# Recognizing a charged helical surface on FlgN

The site on Leptospira FlgN posed a mixed chemical problem. Its helices displayed leucines, valines and tyrosines among lysines and glutamates, beside a loop with exposed backbone groups. A partner had to cover the nonpolar surface without stranding the polar groups away from water.

Target sequence: MKQEEWLGQLTKLFQDEIGLYTDVLELETQKSIAVVQADGKSLEAITKKTYELLVMAAEIERVRMKSIEDVYRSKNFAFPETGTITLSDFLNRLDRDSNFKLKEYGSSLKSVLHRLKEKLNPMKN

Starting 63-residue minibinder: MTIIEKLVEKLKKASKSFDPEETYRYQDKALKVIVLMLLESFDPDDVDEDDEEIIKEMKKAAN

Structure prediction before any mutation:
């Protein structure tokens, strides 16, 4: 199978998301320490850094969603009636080799997201 | 505008507040919604009914 440009783009986007949410997880860990120490200066700095990463997260998601939509159009996949393409729907429509490659990165991202979910659950917001 | 973009815009407005603790708590809430939405998109079985309610509440607040 030819190396397709869209597969390379999505691989890069997943890698970028893994790195970004890993950085967010580290900041959440630092935040927990700063809370215990009542270190307001560190909390303020961590909050600012986390905001900057969330700005980047929004951009990465926008680009990823556009890239996936472009794949749906180029491959003539039917758009879901809900109007929103889920990552599971996208991955399930791919050929076996593309699915296998992207699923590896998807699993890594899910792992980081699960760790973040656990970190955020004890905190009442 | 995506939900994440709307949440980030609300975070920008909150950061202009003179209440850093309120900003910090709202940011964690927004981050939790972002994480839950991504997990749901990968695998709906990764979110439960309580998680879905959190997503719905924050989507409503974000407009």
């Amino acid at each position: 199978m030819k190396q397709e440009e869209w597969l390379g783009q999505l691989t890069k986007l997943f890698q970028d998301e893994i790195g970004l949410y890993t950085d967010v997880l580290e900041l959440e860990t630092q935040k927990s320490i700063a809370v215990v120490q009542a270190d307001g200066k560190s909390l303020e700095a961590i909050t600012k850094k986390t905001y900057e990463l969330l700005v980047m997260a929004a951009e990465i998601e926008r680009v990823r969603m556009k890239s996936i939509e472009d794949v749906y159009r180029s491959k003539n996949f039917a758009f879901p009636e809900t109007g929103t393409i889920t990552l599971s729907d996208f991955l399930n429509r791919l050929d076996r080799d593309s699915n296998f490659k992207l699923k590896e990165y998807g699993s890594s991202l899910k792992s980081v997201l699960h760790r973040l979910k656990e970190k955020l659950n004890p905190m009442k917001n | 505008m995506t939900i994440i973009e709307k949440l980030v815009e609300k975070l920008k407005k909150a950061s202009k507040s003179f209440d850093p603790e309120e900003t910090y708590r709202y940011q964690d809430k927004a981050l939790k919604v972002i994480v839950l939405m991504l997990l749901e998109s990968f695998d709906p079985d990764d979110v439960d009914e309580d998680d879905e309610e959190i997503i719905k509440e924050m989507k409503k607040a974000a407009n």

All structures and binding effects described here were computed, not measured. Each trial modified the baseline, the best design up to that point. Residues belong to the binder unless assigned to the target.

## 1. Lys32→Tyr + Asp43→Leu

This variant was predicted to bind less tightly than the baseline. On helix 2, Tyr32 exchanged a hydrogen bond to target Asn121 for broader packing, while Leu43, in the following loop, lost a salt bridge to target Lys110. The missing charge pair may have outweighed the new packing.

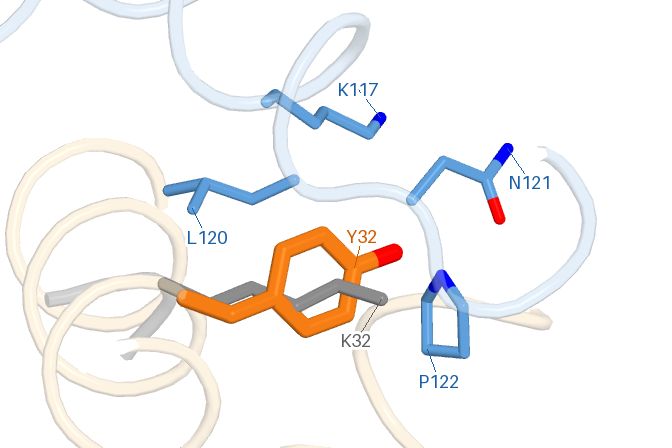
Lys32→Tyr beside target Lys117, Leu120, Asn121 and Pro122, with the old side chain gray, the new one orange and target residues blue. Throughout, dashed lines are the polar contacts of just the one model drawn; the text goes by what most predictions agree on, which may be fewer bonds.

## 2. Ile4→Thr + Arg25→Lys + Phe42→Ser

The predicted direction of binding was downward. Thr4, on helix 1, replaced packing against target Glu61 with a hydrogen bond, and position 25 made no lasting contact either way. Ser42, ending helix 2, gave up several hydrophobic contacts but formed backbone hydrogen bonds with target Leu87 and Ser88. No single substitution could be blamed.

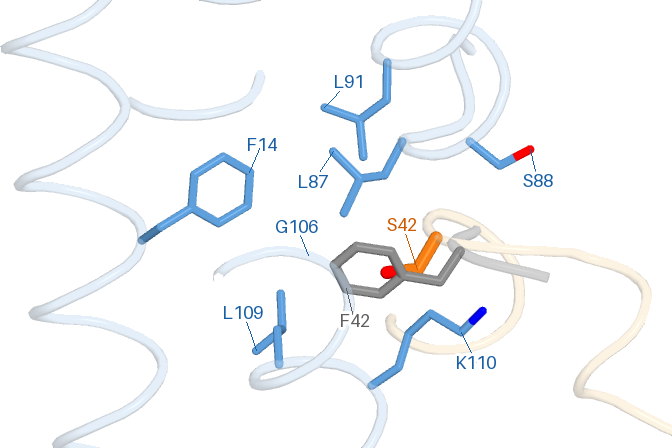
Phe42→Ser among target Phe14, Leu87, Ser88, Leu109 and Lys110.

## 3. Tyr24→Arg + Asp28→Glu + Lys32→Tyr

With these helix 2 substitutions, the binder was expected to bind more avidly, and all three entered the baseline. Arg24 stayed against target Leu43 but left target Lys31, whose salt bridge passed from Asp28 to Glu28. Tyr32 spread over target Lys117, Leu120, Asn121 and Pro122. Its broad ring plausibly helped, although trial 1 showed that it did not guarantee a gain.

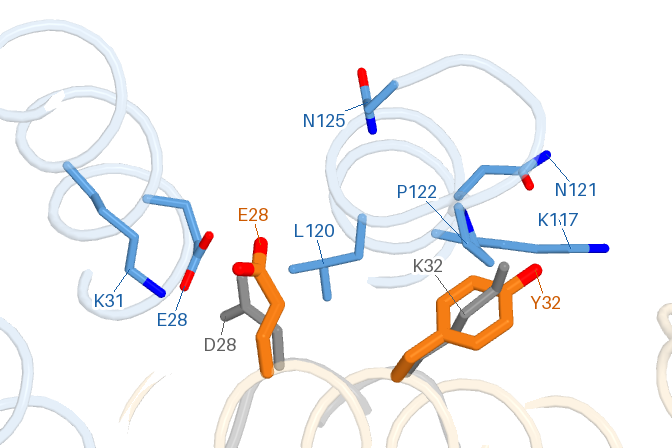
Asp28→Glu and Lys32→Tyr near target Glu28, Lys31, Leu120 and Pro122.

## 4. Gln27→Asn + Glu28→Leu + Phe42→Asn

Predicted binding went down sharply. The shorter Asn27 hydrogen-bonded to target Tyr51 instead of the backbone of target Thr47, and Leu28 could not pair with target Lys31. Asn42 traded aromatic packing for a hydrogen bond to target Arg64. The binder also shifted on the target, perhaps because several anchors along helix 2 changed together.

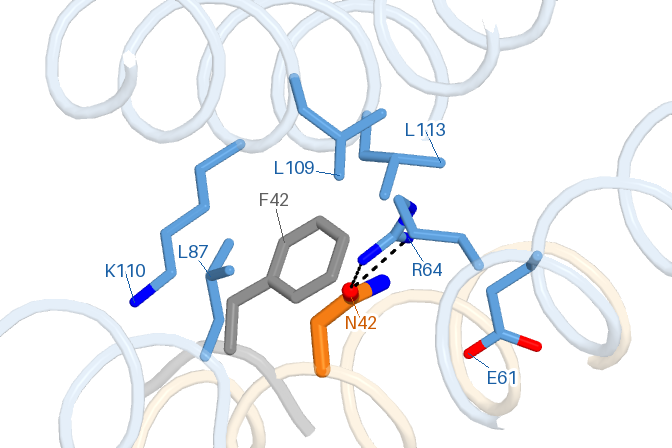
Phe42→Asn near target Arg64, Leu87, Leu109 and Lys110.

## 5. Glu28→Leu + Leu39→Val + Asp43→Val

Relative to the baseline, this was a far poorer binder in the model. The substitutions removed the charged partner of target Lys31, shortened a side chain lying against target Lys110, Leu113 and His114, and neutralized a loop acid. The binder could not be placed reliably, so no new contacts could be interpreted.

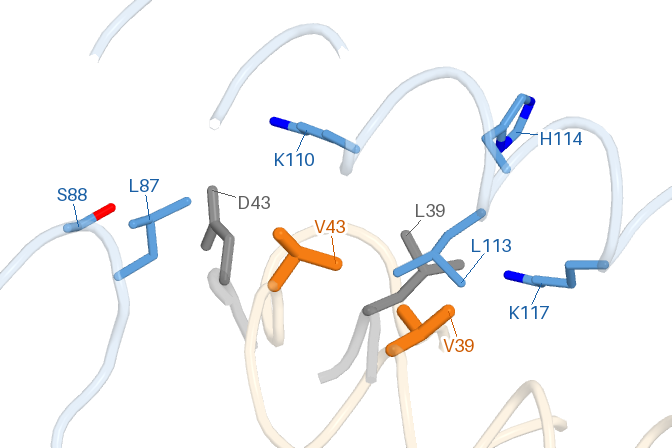
Leu39→Val and Asp43→Val with target Ser88, Lys110, Leu113 and His114.

## 6. Arg24→Tyr + Val35→Trp + Asp46→Asn

Our calculations indicated that this combination strongly disfavored complex formation. Tyr24 still touched target Leu43, while Asn46, in the loop, lost a salt bridge to target Lys110. Trp35 reached beyond the valine's patch to target Tyr21, Val24 and Leu54, but Val8 lost target Tyr51 and Leu54. The bulky indole may have crowded helix 1 away.

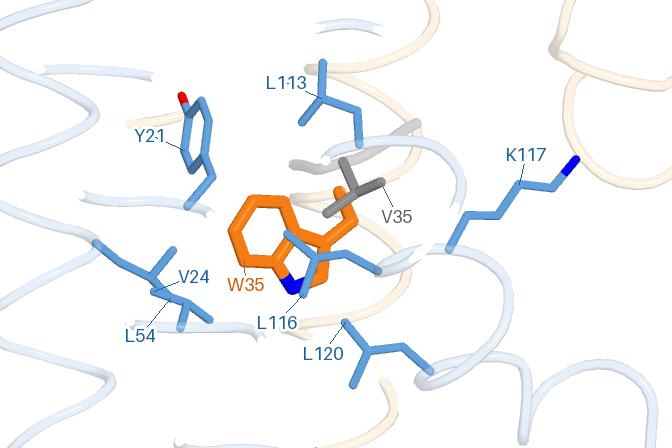
Val35→Trp among target Tyr21, Val24, Leu54, Leu113 and Leu116.

## 7. Phe42→Leu + Asp43→Asn + Asp51→Asn

The variant was predicted to hold the target less tightly than the baseline. Leu42 preserved only part of the ring's packing, and position 43 remained marginal. On helix 3, Asn51 merely grazed target Lys117, where aspartate had formed a salt bridge. An amide mimics the acid's shape without its charge, which may have contributed.

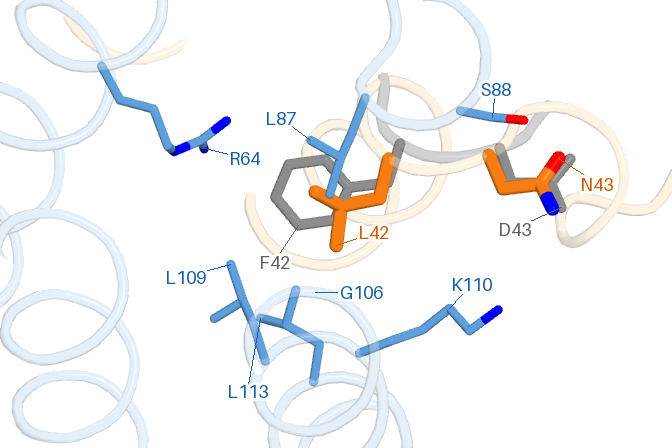
Phe42→Leu and Asp43→Asn near target Leu87, Ser88, Leu109 and Lys110.

## 8. Gln27→Leu + Glu28→Tyr

Computed binding moved steeply downward. Leu27 lay against target Thr50, Tyr51 and Leu54, but its side chain could not hydrogen-bond to the backbone of target Thr47. Tyr28 touched target Leu120 without the salt bridge to target Lys31. Nonpolar contact apparently made a poor replacement for these polar links.

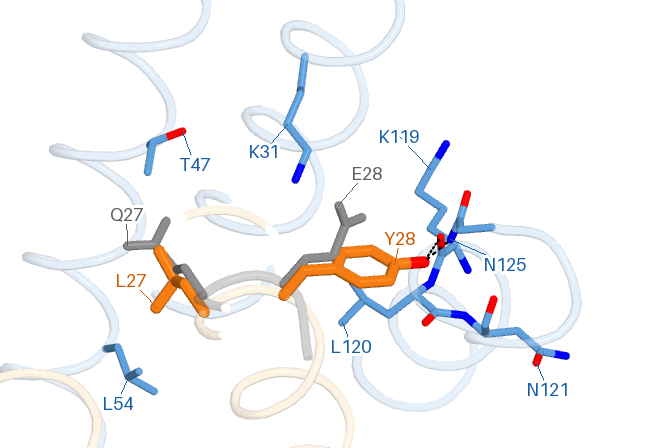
Gln27→Leu and Glu28→Tyr near target Lys31, Thr47, Leu54 and Leu120.

## 9. Tyr32→Asp + Ser41→Phe + Asp51→Trp

With these substitutions, the binder was expected to bind less avidly. Phe41, late in helix 2, kept its backbone hydrogen bond and added packing around target Met65, Ile68 and Ile85. However, Asp32 offered only a hydrogen bond to target Asn121 in place of the ring's packing, and Trp51 touched target Lys117 without pairing its charge. These losses may have dominated.

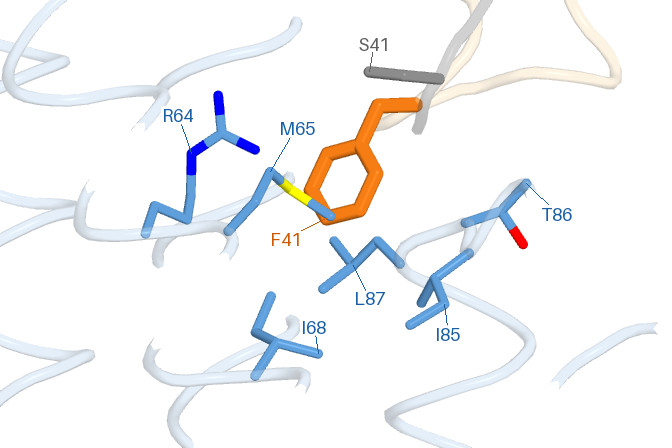
Ser41→Phe beside target Arg64, Met65, Ile68, Ile85 and Leu87.

## 10. Leu11→Val + Leu31→Tyr + Tyr32→Val

Modelled binding fell a long way. Val11 still met target Tyr51, and Tyr31 added a hydrogen bond to target Glu28, but Val32 retained only target Leu120. Val8 also lost target Leu54 and Val55, suggesting that a larger residue in the middle of helix 2 disturbed neighboring packing.

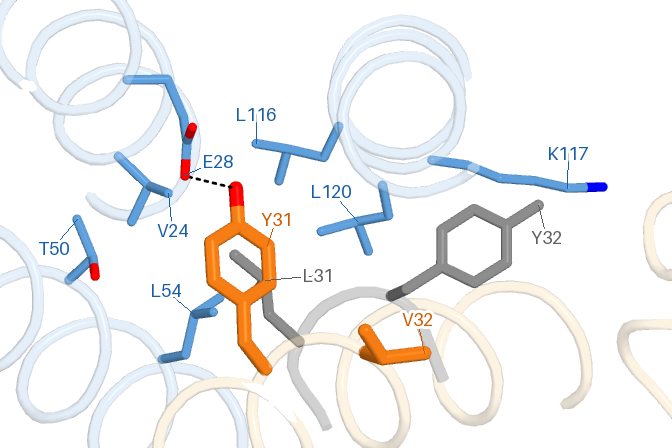
Leu31→Tyr and Tyr32→Val near target Val24, Glu28, Leu54 and Leu120.

## 11. Gln27→Met + Asp43→Lys

Against the baseline, this pair made a much poorer predicted binder. Met27 packed in much the same place as glutamine but lacked its hydrogen bond to the backbone of target Thr47. Lys43 hardly contacted the target and reversed a charge near target Lys110. Either change could have been costly.

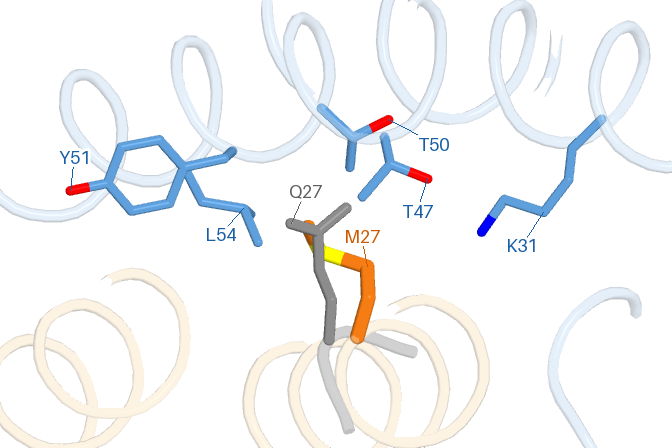
Gln27→Met beside target Thr47, Thr50 and Tyr51.

## 12. Leu11→Gln + Asp43→Asn + Asp46→Pro

The calculations indicated that complex formation was strongly disfavored. Gln11, on helix 1, still touched target Tyr51, and position 43 stayed peripheral. Pro46 lost both the salt bridge to target Lys110 and the contact with target His114. Removing two loop acids and constraining the backbone plausibly loosened this end of the interface.

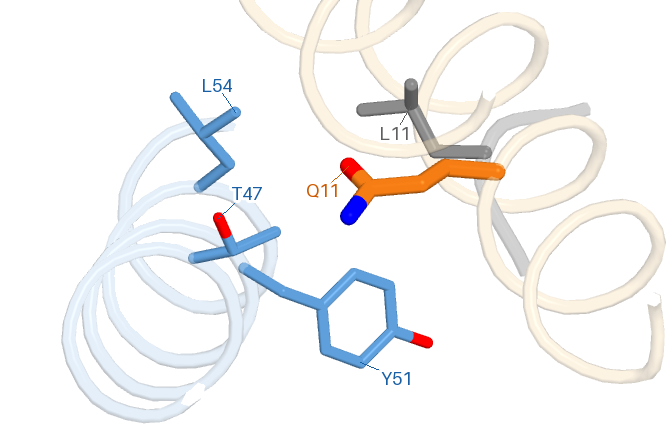
Leu11→Gln near target Thr47, Tyr51 and Leu54.

## 13. Leu11→Tyr + Leu38→Ile

This variant was predicted to bind far less tightly than the baseline. Position 11 moved from target Tyr51 to target Thr47. Ile38, on helix 2, kept target Tyr21 but exchanged target Glu61 and Leu113 for target Leu109 and Val112. The binder settled differently and Gln27 lost its hydrogen bond, suggesting that the added bulk or altered branching fitted poorly.

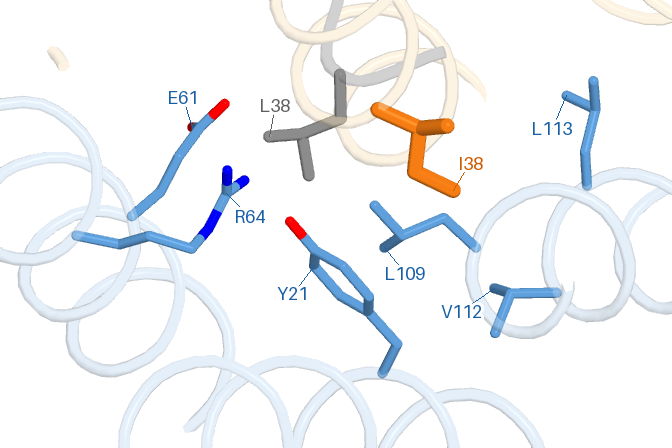
Leu38→Ile among target Tyr21, Glu61, Leu109, Val112 and Leu113.

## 14. Glu5→Gln + Phe42→Ser

The predicted direction of binding was upward, and both substitutions joined the baseline. On helix 1, Glu5 had sat close to the like charge of target Glu59. Neutral Gln5 hydrogen-bonded to that residue and packed against target Ala58 and Arg62. Ser42 shed most of the ring's packing but kept backbone hydrogen bonds with target Leu87 and Ser88. Because Ser42 had also appeared in the unfavorable trial 2, relief of repulsion was the likelier explanation, though neither substitution was isolated.

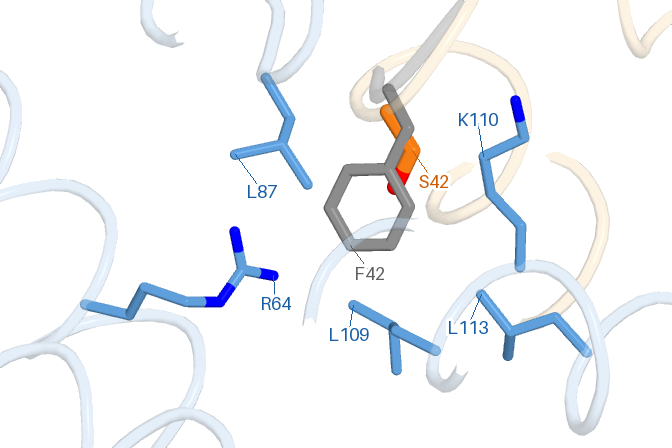
Phe42→Ser near target Arg64, Leu87, Leu109, Lys110 and Leu113.

## 15. Gln27→Glu + Ser41→Ala

With this pair, the binder was expected to bind much less avidly. Glu27 hydrogen-bonded to target Thr47 and Tyr51 but lost the link to the target backbone, probably because a carboxylate cannot donate a hydrogen bond. Ala41 lost the backbone pairing with target Leu87, and the salt bridge from Glu28 to target Lys31 also disappeared.

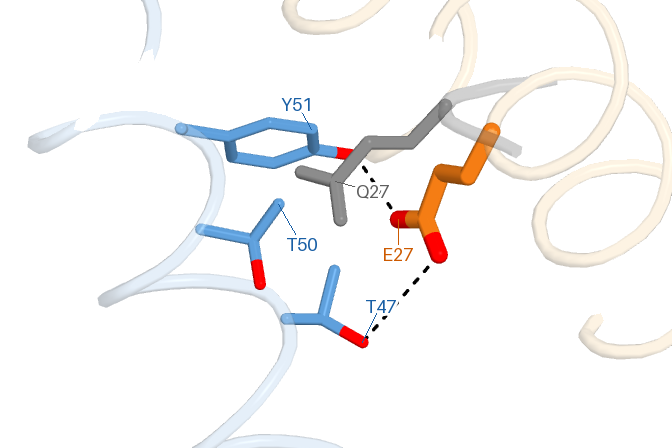
Gln27→Glu beside target Thr47, Thr50 and Tyr51.

## 16. Gln27→Glu + Asp46→Glu

Predicted binding dropped sharply. Glu27 only brushed target Thr47, where glutamine had been hydrogen-bonded. The longer Glu46 kept a hydrogen bond to target His114 but lost the salt bridge to target Lys110. The substitution shared with trial 15 cast suspicion on Glu27, without proving it responsible.

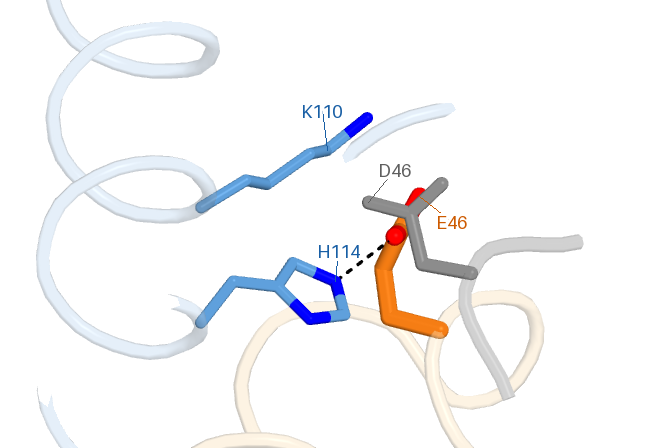
Asp46→Glu beside target Lys110 and His114.

## What FlgN asks of a binder

The best design came from trial 14 and carried Glu5→Gln + Tyr24→Arg + Asp28→Glu + Lys32→Tyr + Phe42→Ser. It was predicted to bind far better than the starting design, with a confidently modelled interface.

Final sequence: MTIIQKLVEKLKKASKSFDPEETRRYQEKALYVIVLMLLESSDPDDVDEDDEEIIKEMKKAAN

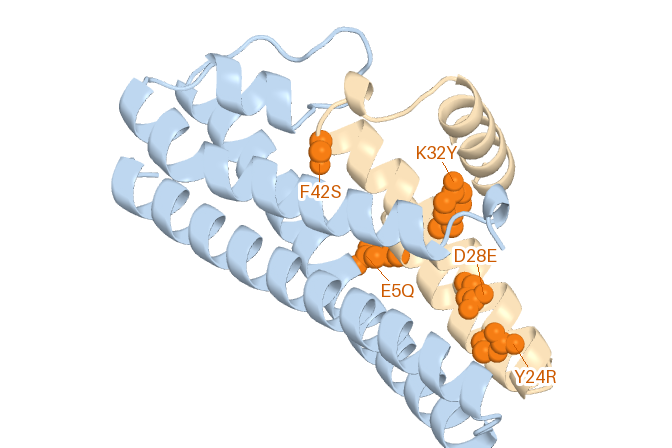
The final complex, with the target pale blue, the binder pale orange and the substituted side chains as orange spheres.

The predictions favored an aliphatic core of Leu31, Val35, Leu38 and Leu39 against the surface around target Tyr21, Val24, Leu113 and Leu120. Val8 and Leu11 covered target Tyr51, and an aromatic ring at position 32 reached target Pro122. Position 42 could be small, at least alongside Gln5, with the backbone there pairing to the target loop.

Around this core, they favored neutral amides at positions 5 and 27, and acids facing the target's lysines: Glu28 for target Lys31, Asp43 and Asp46 for target Lys110, and Asp51 for target Lys117. Because substitutions always came in groups, each preference remained an inference. The disfavored designs included all those that replaced Gln27, removed these acids, or put bulky aromatics at positions 11, 31 or 35, even when new contacts formed.